Client: The target is a DUF86 domain-containing protein from Cytophagales, with this sequence: MYNTKNLSYICTMLECIEKIFIYSSNFDNVEDFIWANDQQNYNASWGLLLAIGEESKRLDIALKNEYPQIPWRNIAGMRNFLAHDYRGIDYDLVYEVINNNLPNLKEVLIEMVSKVDYDQSLLRDALDSPYYRHIQYLRNKLHD
The starting antibody Fv, VH and VL: VH: QVQLQQSDAELVKPGASVKISCKASGYTFAHREMHWVKQKPEQGLEWIGYIYPKDGDTKYNEKFKGKATLTADKSSSTAYMQLNSLTSEDSAVYFCKMKSLFYWGQGTTLTVSS VL: DIVMTQSQKFMSTSLGNRVSVTCKASQNIDFLLAWFQQKPGQSPKTLIYSASSRYSGVPDRFTGSGSGTDFTLTINNVQSEDLAEYFCQQYSSYLLTFGGGTKLEIK

Here is the predicted structure of the unmutated complex.
Amino acid sequence: MYNTKNLSYICTMLECIEKIFIYSSNFDNVEDFIWANDQQNYNASWGLLLAIGEESKRLDIALKNEYPQIPWRNIAGMRNFLAHDYRGIDYDLVYEVINNNLPNLKEVLIEMVSKVDYDQSLLRDALDSPYYRHIQYLRNKLHD
Amino acid sequence: QVQLQQSDAELVKPGASVKISCKASGYTFAHREMHWVKQKPEQGLEWIGYIYPKDGDTKYNEKFKGKATLTADKSSSTAYMQLNSLTSEDSAVYFCKMKSLFYWGQGTTLTVSS
Amino acid sequence: DIVMTQSQKFMSTSLGNRVSVTCKASQNIDFLLAWFQQKPGQSPKTLIYSASSRYSGVPDRFTGSGSGTDFTLTINNVQSEDLAEYFCQQYSSYLLTFGGGTKLEIK
Repeated sequence: MYNTKNLSYICTMLECIEKIFIYSSNFDNVEDFIWANDQQNYNASWGLLLAIGEESKRLDIALKNEYPQIPWRNIAGMRNFLAHDYRGIDYDLVYEVINNNLPNLKEVLIEMVSKVDYDQSLLRDALDSPYYRHIQYLRNKLHD
Repeated sequence: QVQLQQSDAELVKPGASVKISCKASGYTFAHREMHWVKQKPEQGLEWIGYIYPKDGDTKYNEKFKGKATLTADKSSSTAYMQLNSLTSEDSAVYFCKMKSLFYWGQGTTLTVSS
Repeated sequence: DIVMTQSQKFMSTSLGNRVSVTCKASQNIDFLLAWFQQKPGQSPKTLIYSASSRYSGVPDRFTGSGSGTDFTLTINNVQSEDLAEYFCQQYSSYLLTFGGGTKLEIK
């Protein structure tokens, strides 16, 4: 069982992923997603991808090593692959990550919750918080 | 749904010029860099340059400055590459591609023959 | 320019075997490397991006590894449709450069 602090990192990453899905789910193609609402959906999703990358660095290395199918180095390096040149951003790569990498990461993060040592009250208190409103399905991990 | 459709193969004489087209669909043409790549069997792939269609800004590999001229027509969503003063060394397959890693045109074969 | 080197021009293998294609960069490119497959008469198709991330629709038997200067594309359980040429490309610089390619033959 892994240290309790990992629960916070997992929940934060899951909430970021769910928000990205909300912001991106109503679009059938990259162009509609990128340009919708004066780029509000894209800009919010981009920021959340960076947050996922930074949070993933805090997960115990041993826990990540149990899931080698997840490209943890690429996730942690999210800032580097998001170009710093305003025309250097690869919109298609961002869309690919959202649609084809984040679902796999979500499933692994949900499984990881079962490997973390935490009091039931800690998870319950987190899920009662407004900061984790989109990960309520984790209540299935509670014994009550 | 993104498609890059290139013009047909060309057979031309040394010293001539040729203009290869790349018609884009399925995205906002003006807001994406269009890149061009040359492929010869013995030399592999070489990056030629890009054009940003919104403002016509170009960047070239130094090797192709003076050889290639990149232009774009926003109204037709078509990028063009003109190759001048053709020699047998210019015989190759030429691809347009988006900056993204994922979308390539089908290629245009250029044969320069006396 | 960042020089990308694929030291093996040709590789030969049998169906079901494991094969590794290598690519070396002349300077550190972190993980900003892609692998392409090109079949005769076709344009390149993306297999791997960011050194190890599989593009959607690419079979699980294709895996990428490495960072910095040394990269490997591994094809497990080689299939007849894997007869192709394989290129690496760096995108650390706007001056894109490509490996010379590795042609895979299947006996």
Structures and outcomes alike are computed by a structure prediction model, and no experiment has checked them.

Client: Counting residues sequentially along each chain, take VL Asp30 in CDR-L1. What does glutamate in place of Asp30 do?

Consultant: It is predicted to be harmless, ranking about level with the template, which stays as it is. VL Asp30 forms a salt bridge with the target's Arg73 and a hydrogen bond to its Asn80. Glu30 is modelled with only a slight contact to Asn80, while VL Ser67 gains a hydrogen bond to Arg73. That gain may offset the loss.

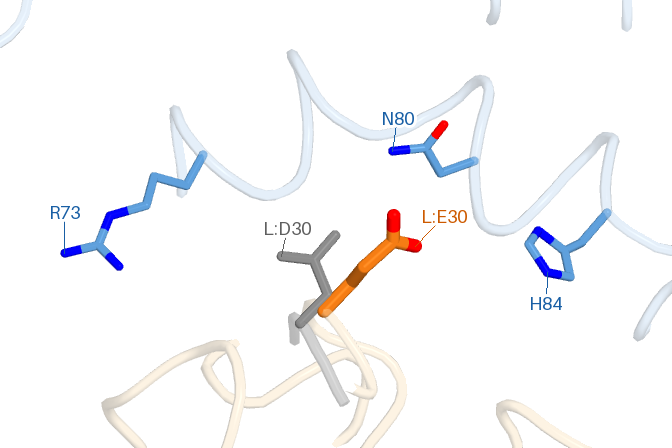
VL Asp30 (gray) and its replacement Glu30 (orange), with the target's Arg73, Asn80 and His84 in blue. Dashes in these pictures mark polar contacts in a single prediction; only those that persist from model to model count as bonds in the text.

Client: Next, a double variant with one mutation in each chain's CDR1: valine in place of VH Arg32 and isoleucine in place of VL Leu32.

Consultant: This one ranks lower. VH Arg32 forms salt bridges with the target's Glu31 and Asp92 and lies against Tyr91, while VL Leu32 packs against Phe81. The model does not place the variant reliably, so its new contacts can't be read. Valine has no charge to offer two acidic residues, which probably matters, but the pair was tested together and the blame can't be divided.

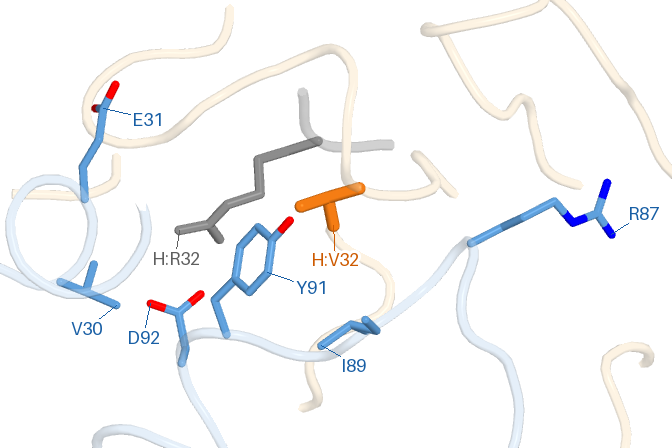
Valine in place of VH Arg32, near the target's Glu31, Tyr91 and Asp92.

Client: In CDR-H3, what about arginine in place of VH Leu101?

Consultant: That mutation is expected to hurt. Leu101 makes only a marginal contact with the target's Asp90, and Arg101 has no dependable position in the model. An arginine might have been expected to pair with Asp90, yet opposite charge alone doesn't rescue the variant. Perhaps the larger, charged side chain is poorly accommodated here.

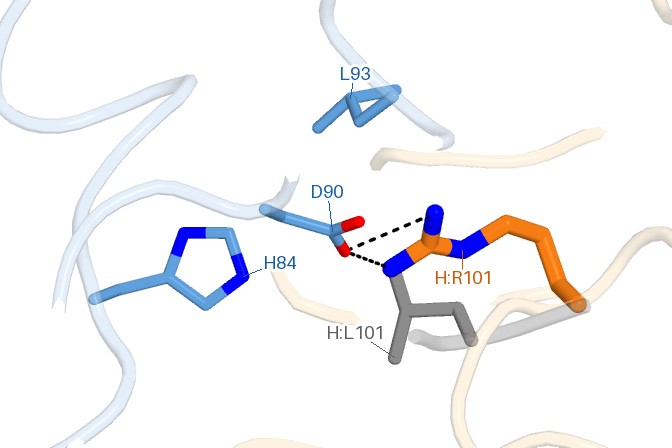
Arginine in place of VH Leu101, with the target's His84, Asp90 and Leu93.

Client: Back to VH Arg32, this time by itself: tyrosine in place of Arg32?

Consultant: Harmful again, according to the prediction. The template's arginine holds Glu31 and Asp92 through its charge and also packs against Tyr91. Tyrosine could offer aromatic contact but no positive charge, which is the likeliest reason for the drop. The variant's own pose is too uncertain to show what replaces those contacts.

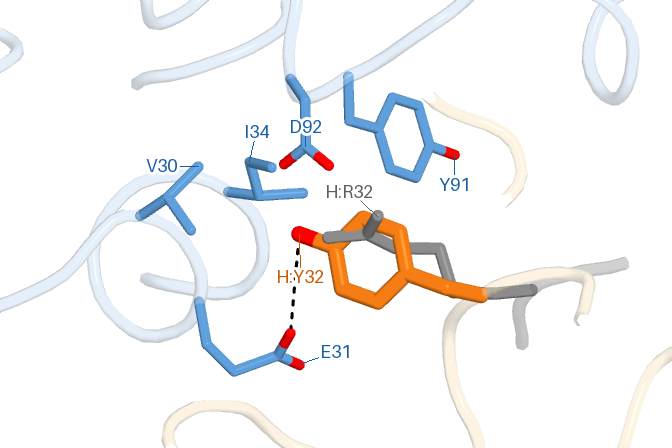
Tyrosine in place of VH Arg32, beside the target's Glu31, Tyr91 and Asp92.

Client: At the start of CDR-H1, how does asparagine in place of VH Gly26 fare?

Consultant: It makes no real difference to the ranking, so the template keeps its glycine. Gly26 grazes the target's Glu31, and so does Asn26. Nearby, VH Thr28 gains packing and a hydrogen bond to Trp35, and VH Asp57 now packs against Arg87. Those extra contacts bring no predicted benefit, and the model doesn't show why.

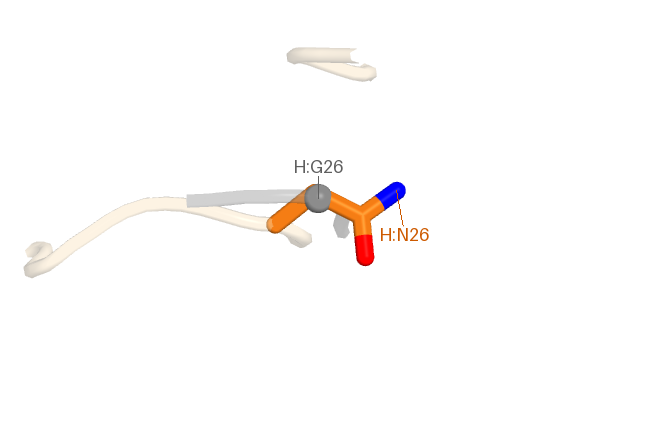
Asparagine in place of VH Gly26, with no target residue close enough to be drawn.

Client: Now another pair: glutamine in place of VH Tyr52, in CDR-H2, and threonine in place of VL Asp30.

Consultant: The double variant is predicted to be harmful. In the template, Tyr52 packs against the target's Arg87, and Asp30 bridges to Arg73 and bonds to Asn80. Glutamine lacks the aromatic ring and threonine lacks the negative charge, so either could contribute. With no trustworthy pose for the variant, the two can't be separated.

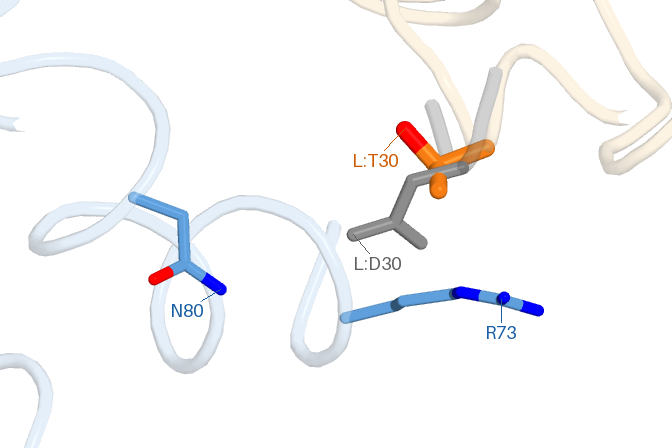
Threonine in place of VL Asp30, near the target's Arg73 and Asn80.

Client: And proline in place of VH Thr28 together with tyrosine in place of VL Phe31?

Consultant: This pair ranks lower too. Thr28 makes two hydrogen bonds to the target's Glu31, one from its backbone and one from its side chain, while Phe31 packs against Gly77 and Phe81. Proline has no backbone NH and no side-chain hydroxyl, so it may cost hydrogen bonding. Tyrosine adds a polar group beside a greasy patch. Which mutation does the damage is unresolved, as the variant's contacts are not confidently modelled.

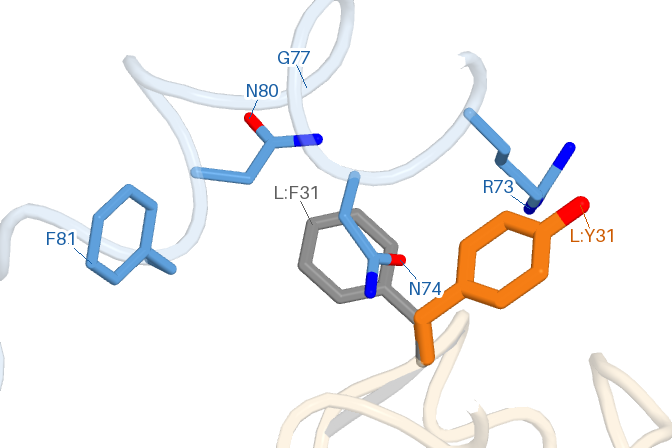
Tyrosine in place of VL Phe31, laid onto the earlier design's pose, with the target's Gly77 and Phe81 among the residues drawn.

Client: Staying with VH Thr28, what does asparagine do there?

Consultant: Asparagine is predicted to be helpful, and it joins the template. The backbone hydrogen bond to the target's Glu31 remains. The side-chain bond to Glu31 goes, and Asn28 instead packs against Trp35. Contact with that large aromatic surface may be worth more than the lost bond.

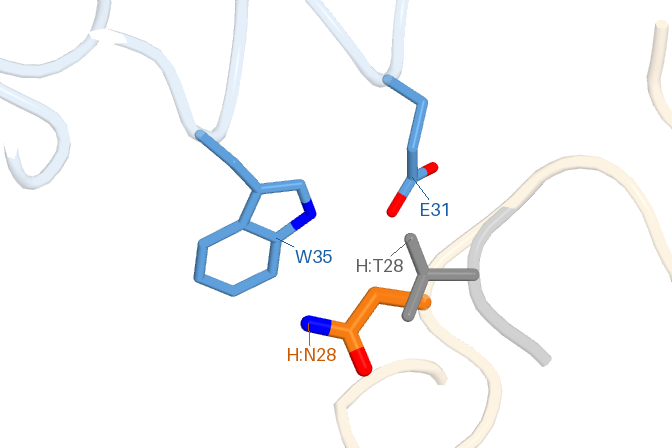
Asparagine in place of VH Thr28, beside the target's Glu31 and Trp35.

Client: In CDR-L2, consider tyrosine in place of VL Ser50.

Consultant: It ranks far lower, a large predicted loss. Ser50 is small and makes a backbone hydrogen bond to the target's Asn74. Tyr50 can't be positioned with any confidence, and its bulk is the likely problem at a spot occupied by such a small residue.

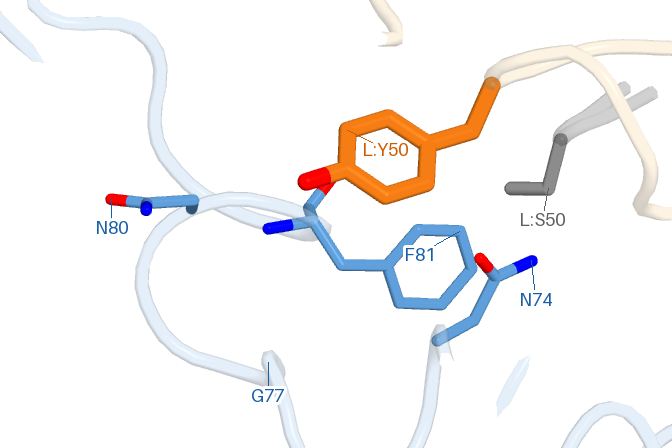
Tyrosine in place of VL Ser50, with the target's Asn74, Gly77, Asn80 and Phe81.

Client: What of asparagine in place of VH Lys99, in CDR-H3?

Consultant: That mutation is expected to help, and the template now carries Asn99. Lys99 packs against the target's Gly88 and hydrogen-bonds to its backbone. Asn99 keeps the hydrogen bond without the packing, and VL Tyr49 gains one to Glu96. Removing a positive charge close to the target's Arg87 may also be a relief.

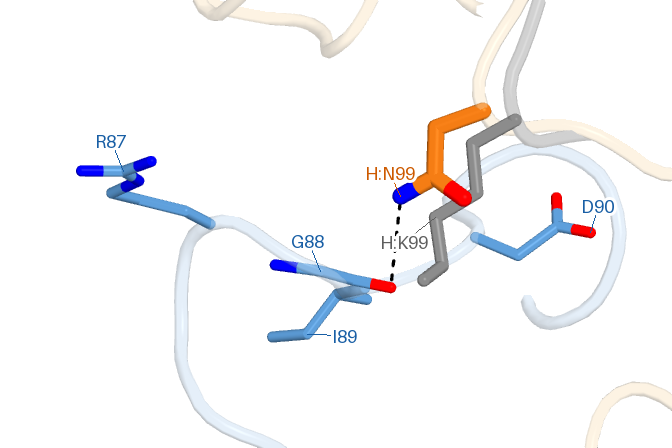
Asparagine in place of VH Lys99, near the target's Arg87, Gly88, Ile89 and Asp90.

Client: Glu31 and Asp32 on the target are both acidic. Does lysine in place of VH Tyr27 exploit that?

Consultant: It does form a salt bridge with Asp32 and still packs against Glu31, yet the variant ranks lower. Elsewhere, VH Asn28 trades its backbone bond to Glu31 for a hydrogen bond to Trp35, and VH Arg32 no longer packs against Tyr91. Other contacts improve, including a salt bridge from VH Glu33 to Arg87, so the tally doesn't explain the loss. Giving up the aromatic ring may be part of it.

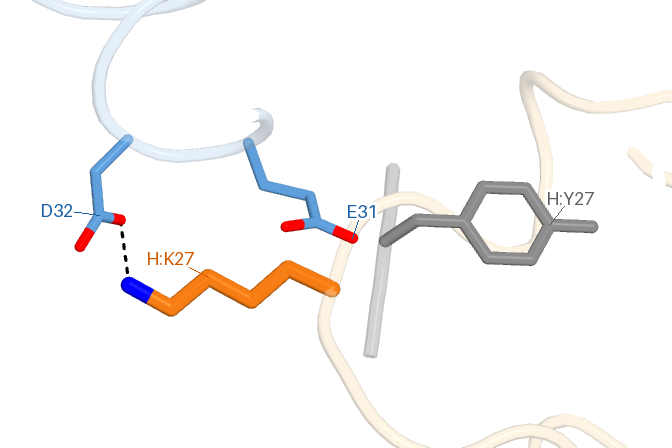
Lysine in place of VH Tyr27, with the target's Glu31 and Asp32.

Client: Then leucine in place of VH Glu33, in CDR-H1, combined with glutamine in place of VL Ser50?

Consultant: The pair is predicted to be helpful, and both mutations enter the template. Glu33 sits close to the target's Asp85, negative facing negative; Leu33 removes that clash of charge and packs against Arg87. Gln50 preserves the backbone hydrogen bond to Asn74. VL Tyr94 also starts packing against Asp85, while VL Ser56 loses a backbone bond to Glu96. Relief of repulsion is a reasonable explanation, but the gain belongs to the pair.

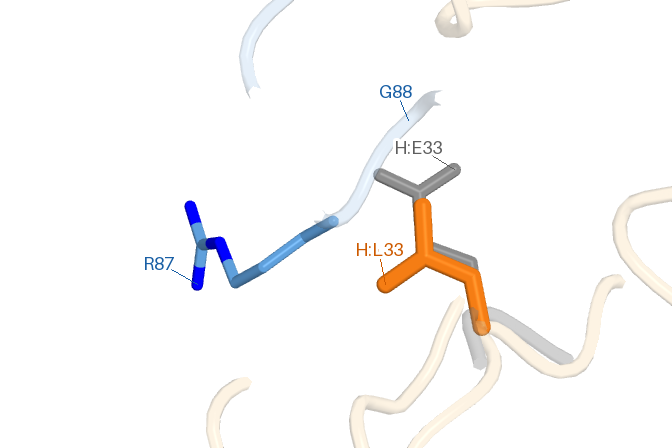
Leucine in place of VH Glu33, beside the target's Arg87 and Gly88.

Client: In CDR-H2, does glutamate in place of VH Asp57 change anything?

Consultant: Hardly: the two rank about equally, and Asp57 stays in the template. Either residue forms a salt bridge with the target's Arg87. The shared negative charge probably matters more than the extra length.

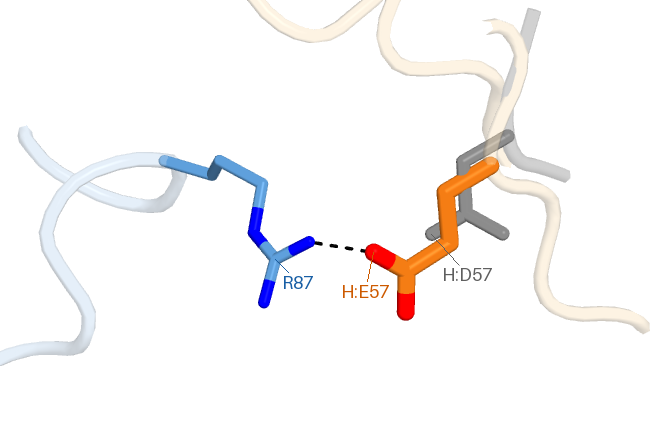
Glutamate in place of VH Asp57, with the target's Arg87.

Client: With the template altered since, what if threonine returns in place of VH Asn28?

Consultant: The swap back is predicted to be neutral, so Asn28 stays. Thr28 recovers its side-chain hydrogen bond to the target's Glu31 and gives up the packing on Trp35, with the backbone bond to Glu31 intact. VL Tyr94 also gains a hydrogen bond to Asp85. Asparagine's earlier advantage therefore seems to depend on the surrounding sequence.

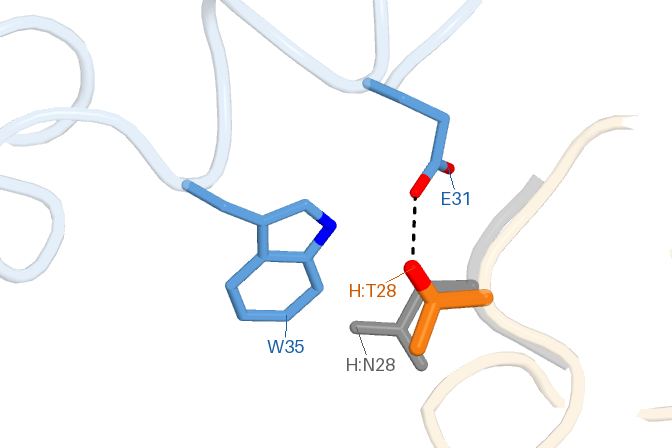
Threonine in place of VH Asn28, near the target's Glu31 and Trp35.

Client: And isoleucine in place of VL Ser52, in CDR-L2?

Consultant: No clear change is predicted, and the template keeps Ser52. The serine only brushes the target's Pro71 and Asn74, whereas Ile52 packs against Pro71. That added greasy contact apparently counts for little.

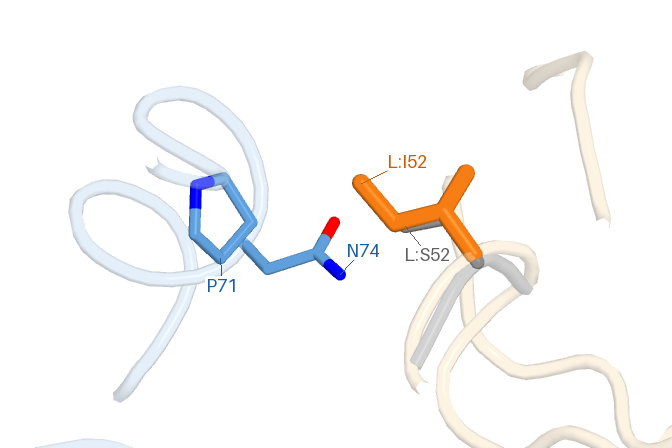
Isoleucine in place of VL Ser52, with the target's Pro71 and Asn74.

Client: Finally for CDR-H1 and CDR-L3 together: tryptophan in place of VH Tyr27 and leucine in place of VL Tyr94.

Consultant: This double variant ranks higher, and both mutations are carried forward. Trp27 still packs against the target's Glu31. Leu94 keeps its contact with Gly88 but drops the one with Asp85, and VH Asn99 loses a hydrogen bond to the backbone of Ile89. The listed contacts don't account for the gain, nor do they say which mutation supplies it.

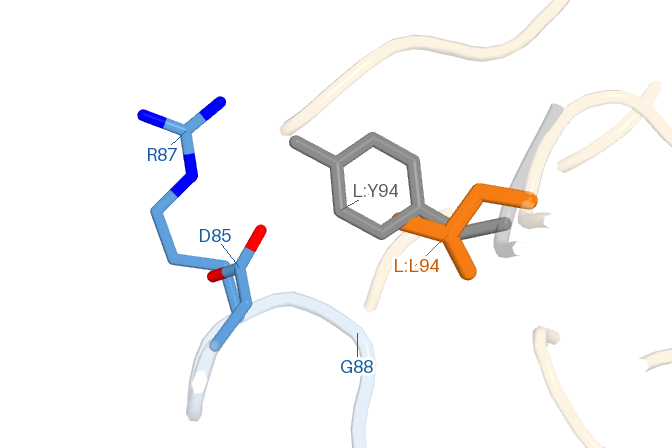
Leucine in place of VL Tyr94, near the target's Asp85, Arg87 and Gly88.

Client: Which design stands as the overall best?

Consultant: The last variant, predicted to rank far above the start. It carries Trp27, Asn28, Leu33 and Asn99 in VH, and Gln50 and Leu94 in VL: VH: QVQLQQSDAELVKPGASVKISCKASGWNFAHRLMHWVKQKPEQGLEWIGYIYPKDGDTKYNEKFKGKATLTADKSSSTAYMQLNSLTSEDSAVYFCKMNSLFYWGQGTTLTVSS VL: DIVMTQSQKFMSTSLGNRVSVTCKASQNIDFLLAWFQQKPGQSPKTLIYQASSRYSGVPDRFTGSGSGTDFTLTINNVQSEDLAEYFCQQYSSLLLTFGGGTKLEIK

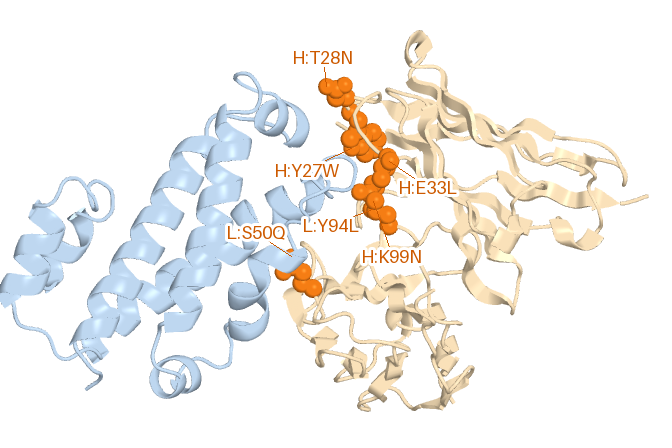
The whole final complex, target pale blue and binder pale orange, with the side chains that differ from the start as orange spheres.

Client: So what does this target want from a binder?

Consultant: The predictions favor a positive charge at VH 32, where arginine meets Glu31 and Asp92; tyrosine alone ranks lower there. They favor an acid at VH 57 for Arg87, with aspartate and glutamate equivalent. At VH 27 an aromatic looks better than lysine, though tryptophan was tested only alongside another mutation. VH 28 accepts asparagine or threonine, and VH 99 prefers asparagine to lysine. VH 101 favors leucine over arginine.

In VL, position 50 suits serine or, within a helpful pair, glutamine, but not bulky tyrosine. Position 30 tolerates aspartate or glutamate. Phe31 and Leu32 supply greasy contact with Phe81, though their replacements were only tried in pairs. What to avoid, on these predictions, is losing Arg32's charge, crowding VL 50, and probably placing an acid near Asp85.